Q: The target is a DinB-like domain-containing protein from Actinomycetes: MSTSTTGDVRAAQRILADAFTRMDDLAEELTASIDDVVAKYRPDPESNSIAWLVWHSARVMDDHVSELAGKPQLWDTWREKFDLPFGPEATGYGQRPADVRKVHPDLDKLYAYFHAVYERVIEYIESLTPEELDRVVDRRWDPPVTASSRLVSVLGDVTQHLGQASYVKGLAERADAD

The starting design is a 64-residue minibinder: MELRVEIESDDAQAAEDFREALRIRGGTPGRGVVVRAADEDDLEELVQEIADEVGRVSFRLVPA

The two are predicted to dock like this:
Amino acid sequence: MSTSTTGDVRAAQRILADAFTRMDDLAEELTASIDDVVAKYRPDPESNSIAWLVWHSARVMDDHVSELAGKPQLWDTWREKFDLPFGPEATGYGQRPADVRKVHPDLDKLYAYFHAVYERVIEYIESLTPEELDRVVDRRWDPPVTASSRLVSVLGDVTQHLGQASYVKGLAERADAD
Amino acid sequence: MELRVEIESDDAQAAEDFREALRIRGGTPGRGVVVRAADEDDLEELVQEIADEVGRVSFRLVPA
Repeated sequence: MSTSTTGDVRAAQRILADAFTRMDDLAEELTASIDDVVAKYRPDPESNSIAWLVWHSARVMDDHVSELAGKPQLWDTWREKFDLPFGPEATGYGQRPADVRKVHPDLDKLYAYFHAVYERVIEYIESLTPEELDRVVDRRWDPPVTASSRLVSVLGDVTQHLGQASYVKGLAERADAD
Repeated sequence: MELRVEIESDDAQAAEDFREALRIRGGTPGRGVVVRAADEDDLEELVQEIADEVGRVSFRLVPA
């Protein structure tokens, strides 16, 4: 017996697409409104930069949503454009302050990658069926993790990181003004 | 069964990355990261895989 209906899927698609679109809008605003100095600013030696936070957010979305969709990550082809000194699967996890400093992006390219991942996410959301919404993607948890639960977790993570980036932007701009 | 991941690391950033990765995968915030498992051995293997990806962290699973 399916626990989700066609009506449930349409509602989930509308809410999730709106939420992820707001994150894409924020990523665009962040990258379009700053320069390289602000993009690399860190409030203290242990902090992440805006550039790193946007990159990490995109990497997390790409990693998890590409897996849900059964597709290779977009990063497999995009990483050549970035020429970062990290391993090909790097997401930012475990990176030290010295690694954070190495994320020195062309901001247009950074947003282009984020946006390409966002489009992959929207495509997946638009492909949802009642069965896919409820599909178990990890049985090792109790309750088992479903595709819908994973999408919510990814949205939360991106929201948190872009919120952090927005906060750092304010700090950077005030520090630059002084 | 409800378990708590006790994170063991001298690196605060690595510990935070590990908490983030656990939450994305299914962990619940609270006192530490609360996890639920139908098979504790399978979940421990998963949590170890995540710890290995982050690096510089170890953990214990304890009753919540």

How does it sit on the target?

A: Every structure and binding effect here is a computed estimate, plausible but unmeasured. The binder's first helix sets Asp17, Glu20 and Ala21 against target Tyr93, and Ile24 against target His64 and Asp157. Binder Val35, Leu43 and Leu46 gather around target Trp141, while binder Glu49 forms a salt bridge with target Arg140.

Q: Serine in place of the binder's Asp11: good idea or bad idea for binding?

A: Good idea, predicted affinity rises. Neither residue makes a lasting target contact from this loop. Binder Val54 gains packing against target Tyr93, but the contacts offer no direct explanation. The mutation joins the baseline, the best design so far, on which each step builds.

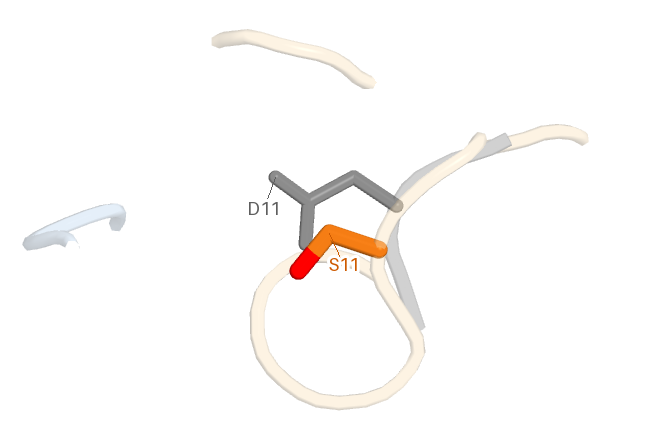
Serine (orange) in place of binder Asp11 (gray), with no target residue (blue in close-ups) near enough to draw. Dashes in these pictures mark polar contacts in a single prediction; a bond that most other predictions lack is treated as absent in the text.

Q: If we put asparagine in place of binder Arg25, do we lose affinity?

A: Yes, predicted affinity falls. This first-helix position keeps its backbone hydrogen bonds to target Trp141 and Arg150 but stops touching target His64. Binder Ile24 also loses its backbone bond to target Ser153, which may contribute.

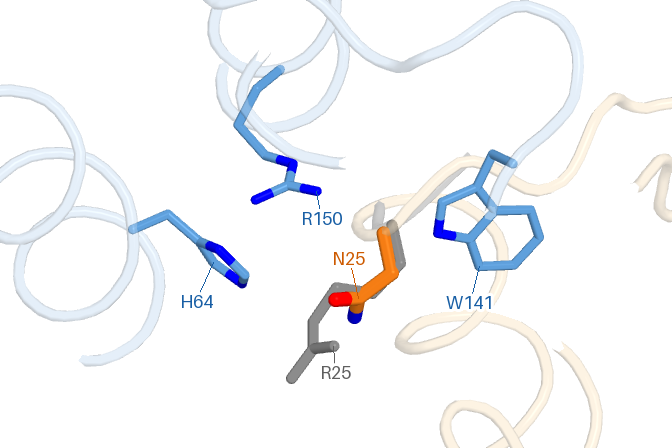
Asparagine in place of binder Arg25, with target His64, Trp141 and Arg150.

Q: Will the target be bound less tightly with serine in place of binder Asp17, plus asparagine in place of Arg25?

A: Yes, less tightly in the prediction. Serine preserves the packing against target Tyr93 and the hydrogen bond to target Gly94's backbone. Target Arg140 gains other contacts but loses its salt bridge with binder Glu49. The asparagine is already unfavorable alone on this baseline, so serine's share is unclear.

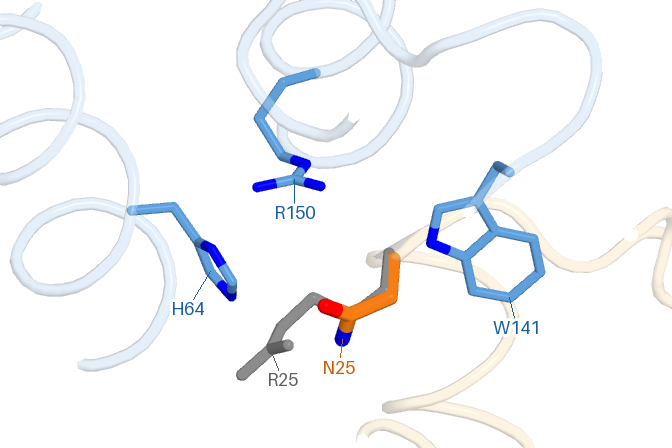
Asparagine in place of binder Arg25, beside target His64, Trp141 and Arg150.

Q: Aspartate in place of binder Arg31, and alanine in place of Leu46: good idea or bad?

A: Good idea, computed affinity rises, and both enter the baseline. Loop position 31 has no stable target contact either way. In the second helix, alanine still touches target Arg140 and Trp141. Binder Asp42 now meets that arginine and binder Ile50 that tryptophan, which binder Arg25 leaves. A smaller side chain may let the helix settle differently, but neither mutation can be credited alone.

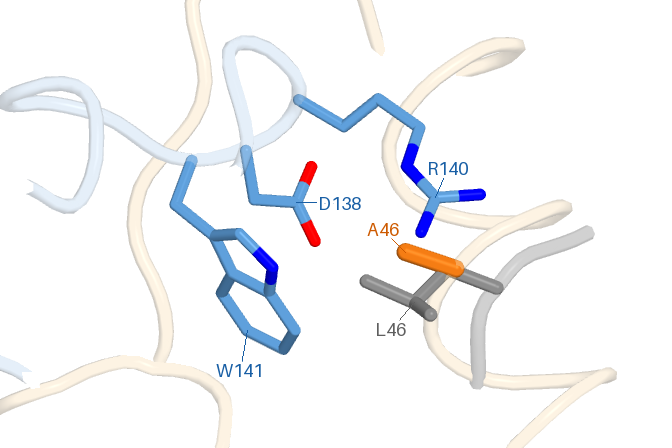
Alanine in place of binder Leu46, with target Asp138, Arg140 and Trp141.

Q: On this baseline, do we lose affinity with asparagine in place of binder Arg25?

A: No, predicted affinity is about the same. Packing against target His64 goes, while the backbone bond to target Arg150 stays. Arginine now has no contact with target Trp141 to disturb, perhaps making it easier to replace. Without a gain, the baseline stands.

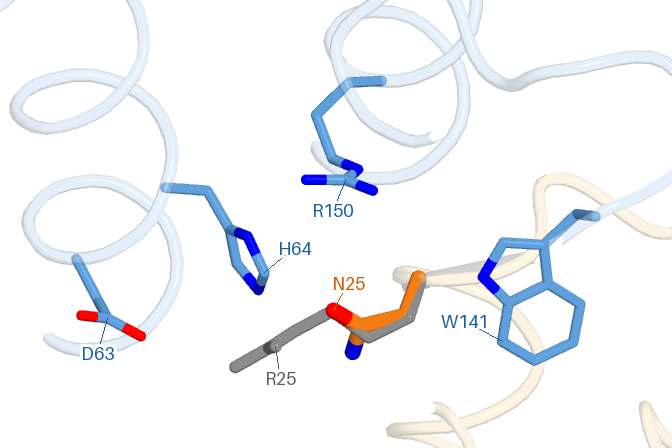
Asparagine in place of binder Arg25, with target Asp63, His64, Trp141 and Arg150.

Q: Will the target be bound less tightly with arginine in place of binder Glu53?

A: No, about equally tightly, as modelled. This second-helix position trades a like-charge encounter with target Asp63 for a salt bridge, but stops leaning on target Tyr93. The effects may cancel, and glutamate stays.

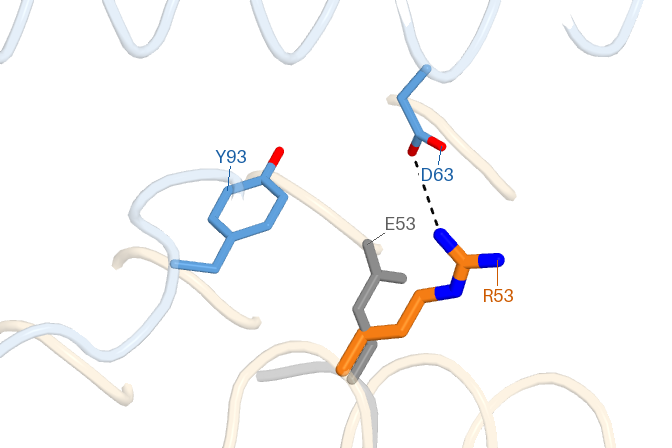
Arginine in place of binder Glu53, with target Asp63 and Tyr93.

Q: Is tyrosine in place of binder Asp42 a good idea or a bad one?

A: Bad idea; predicted binding drops. Both residues lie against target Arg140, but tyrosine lacks the negative charge that probably suits that neighbor.

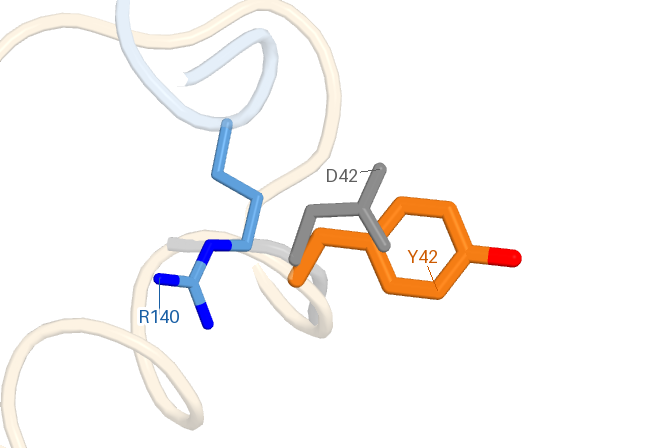
Tyrosine in place of binder Asp42, with target Arg140.

Q: If we put isoleucine in place of binder Gln13 and valine in place of Ala37, do we lose affinity?

A: Yes, computed affinity falls sharply. In the first helix, position 13 exchanges glancing contacts with target Glu46, Asn48 and Gln95 for packing against target Pro97. In the second strand, alanine grazes target Arg140, Trp141 and Asp142, and valine only the last. These modest changes do not explain so large a loss.

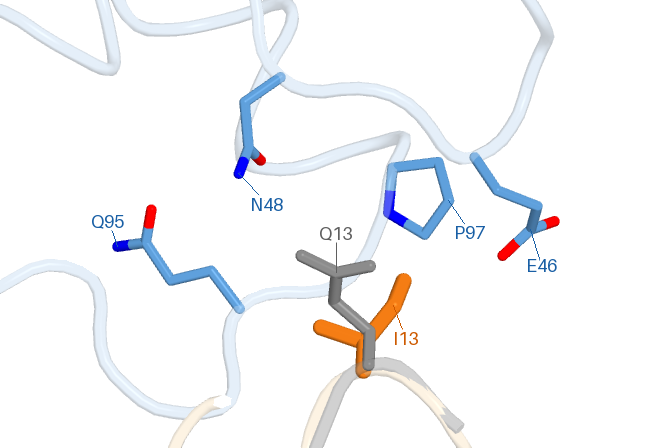
Isoleucine in place of binder Gln13, with target Glu46, Asn48, Gln95 and Pro97.

Q: Is the target held less tightly with histidine in place of binder Arg23?

A: No, the predicted hold is much the same. Arginine only brushes target Ser153 and Gln160, and histidine just the serine, so this first-helix side chain seems peripheral. The baseline keeps arginine.

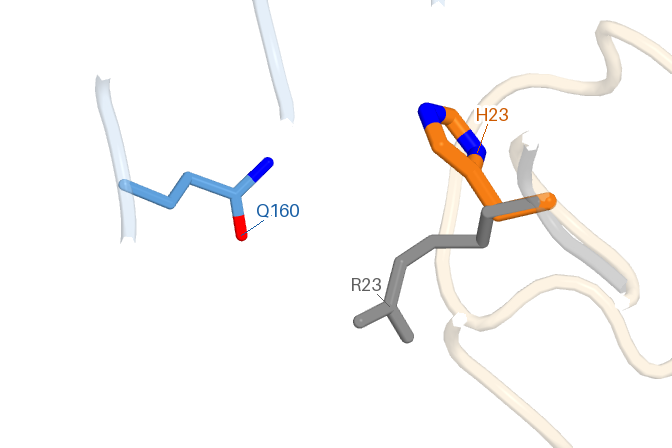
Histidine in place of binder Arg23, with target Gln160.

Q: Glutamate in place of binder Asp17, with aspartate in place of Glu49: good idea or bad?

A: Bad idea; modelled binding weakens. Position 17 still engages target Tyr93 and Gly94, and position 49 still pairs with target Arg140. Binder Ile24 and Gly27 lose backbone bonds to target Ser153 and Ser149, respectively, so the altered side-chain lengths may shift the fit.

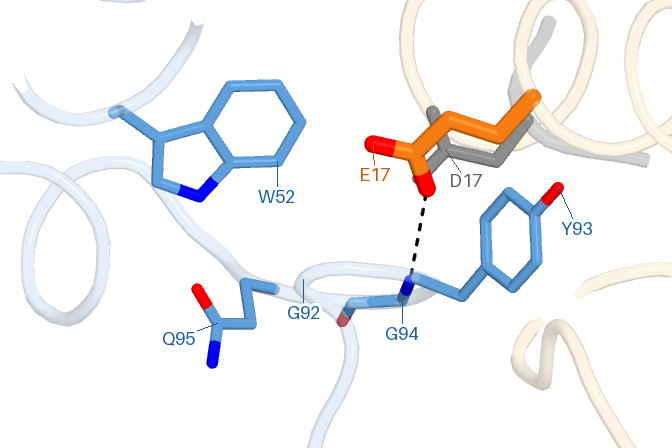
Glutamate in place of binder Asp17, with target Trp52, Gly92, Tyr93, Gly94 and Gln95.

Q: Do we lose affinity with threonine in place of binder Arg23 and asparagine in place of Ile24?

A: Yes, the predicted loss is large. Threonine makes no lasting contact. Asparagine hydrogen-bonds to target Tyr93 and Asp157 but gives up isoleucine's packing against target His64 and its backbone bond to target Arg150. Burying an amide means shedding water, a cost the new bonds may not repay, though this step does not separate the mutations.

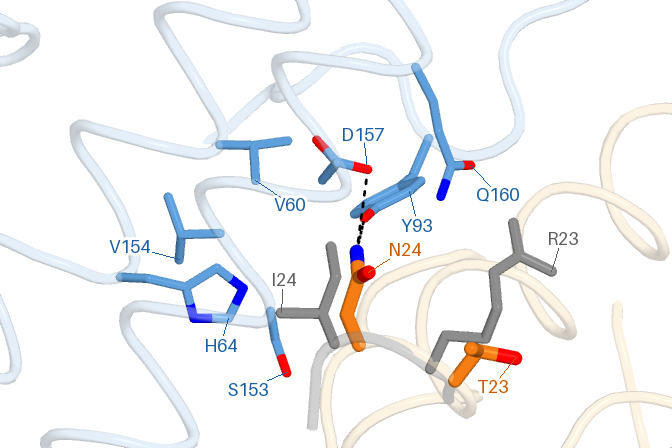
Threonine and asparagine in place of binder Arg23 and Ile24, with target residues including His64, Tyr93, Ser153 and Asp157.

Q: Will the target be bound less tightly with glutamine in place of binder Glu20?

A: No, about as tightly, by prediction. Glutamine keeps the hydrogen bond to target His161 but loses those to target His56 and Tyr93, along with glutamate's packing. Removing a negative charge beside target Asp157 may compensate. The baseline is unchanged.

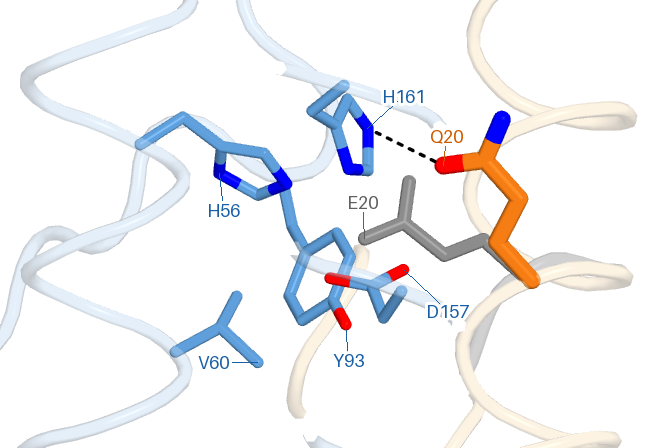
Glutamine in place of binder Glu20, with target His56, Val60, Tyr93, Asp157 and His161.

Q: Lysine in place of binder Glu49: good idea or bad?

A: Bad idea; expected binding drops steeply. The salt bridge to target Arg140 disappears, and lysine finds no stable partner. Presenting a positive charge to that arginine is the likely problem.

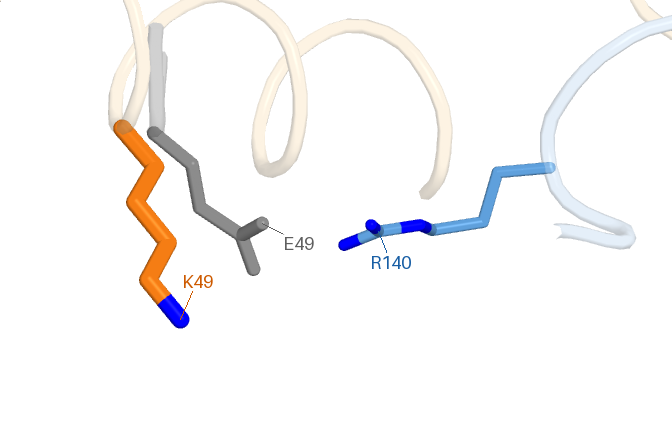
Lysine in place of binder Glu49, with target Arg140.

Q: If we put valine in place of binder Ile24, do we lose affinity?

A: No, computed affinity is essentially kept. Valine is one carbon smaller but still branched and hydrophobic, preserving the packing against target His64 and Asp157 and the backbone bonds to target Arg150 and Ser153. Isoleucine remains in the baseline.

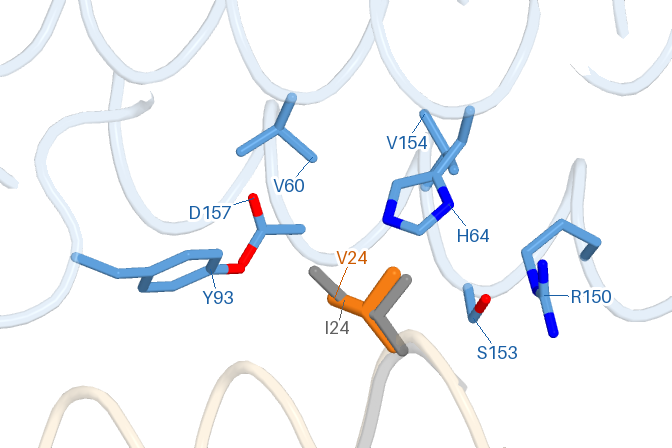
Valine in place of binder Ile24, with target residues including His64, Arg150, Ser153 and Asp157.

Q: Is the target bound less tightly with only aspartate in place of binder Glu49?

A: No, about equally tightly in the prediction, so glutamate stays. The shorter acid still reaches target Arg140, suggesting that charge matters more than length here. The earlier paired loss therefore probably reflects glutamate at binder position 17, or the combination.

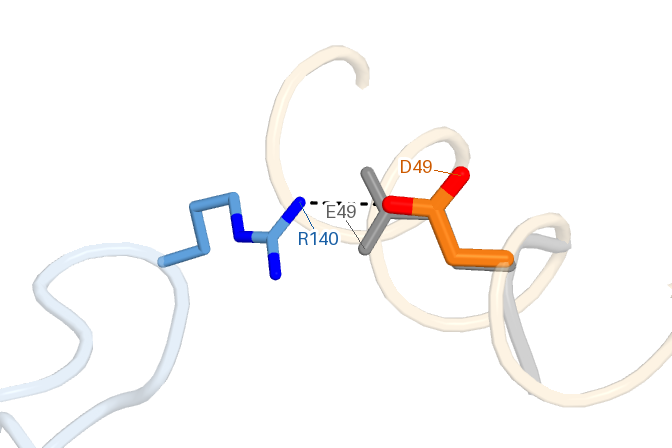
Aspartate in place of binder Glu49, with target Arg140.

Q: Glycine in place of binder Ala21, and valine in place of Ala37: good idea or bad?

A: Bad idea; predicted binding is far weaker. Glycine loses most of alanine's contact with target Tyr93 and may loosen the helix, while valine makes no sustained target contact. Both steps containing this valine fare very poorly, which casts suspicion on it without isolating it.

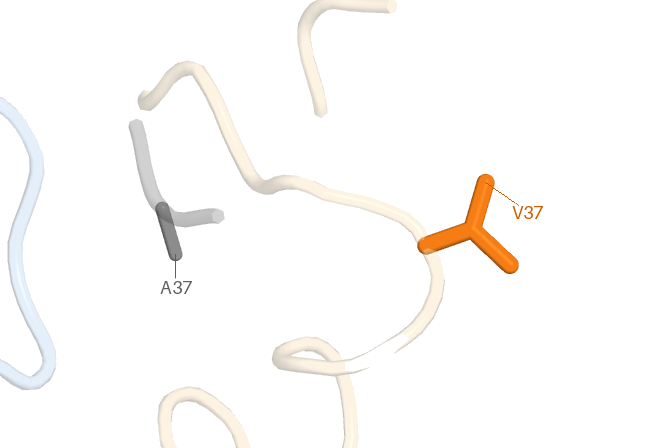
Valine in place of binder Ala37, with the old binder overlaid on the new pose and no target residue near enough to draw.

Q: Which design comes out best overall?

A: The one with serine in place of Asp11, aspartate in place of Arg31 and alanine in place of Leu46. It is predicted to bind far better than the start, with a confidently modelled interface.

Its sequence is: MELRVEIESDSAQAAEDFREALRIRGGTPGDGVVVRAADEDDLEEAVQEIADEVGRVSFRLVPA

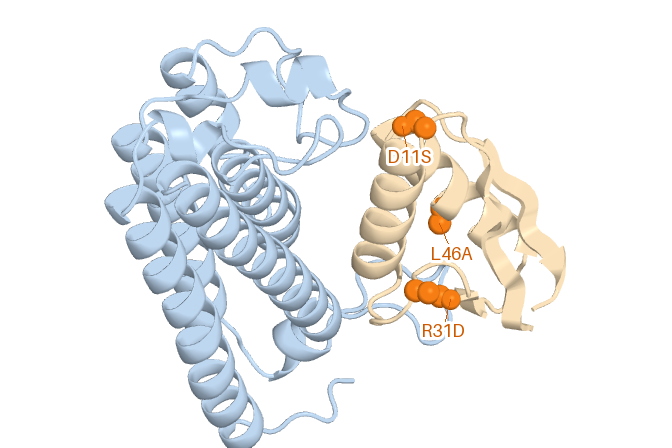
The final complex, with the target pale blue, the binder pale orange and the side chains that differ from the start as orange spheres.

Q: What does this target want from a binder?

A: The predictions favor a first helix that covers target Tyr93 with binder Asp17 and Ala21, offers target His161 a hydrogen-bonding glutamate or glutamine at position 20, and sets isoleucine or valine at 24 against target His64. They also favor hydrophobic residues around target Trp141, namely binder Val35, Leu43, Ile50 and a small Ala46, with binder Arg36 pairing backbone to backbone with target Asp142. Acids at binder positions 42 and 49 suit target Arg140.

In the binder, they argue against lysine at 49 and tyrosine at 42. Glutamate at 17, glycine at 21, a polar residue at 24 and valine at 37 also look risky, though that evidence comes only from paired mutations.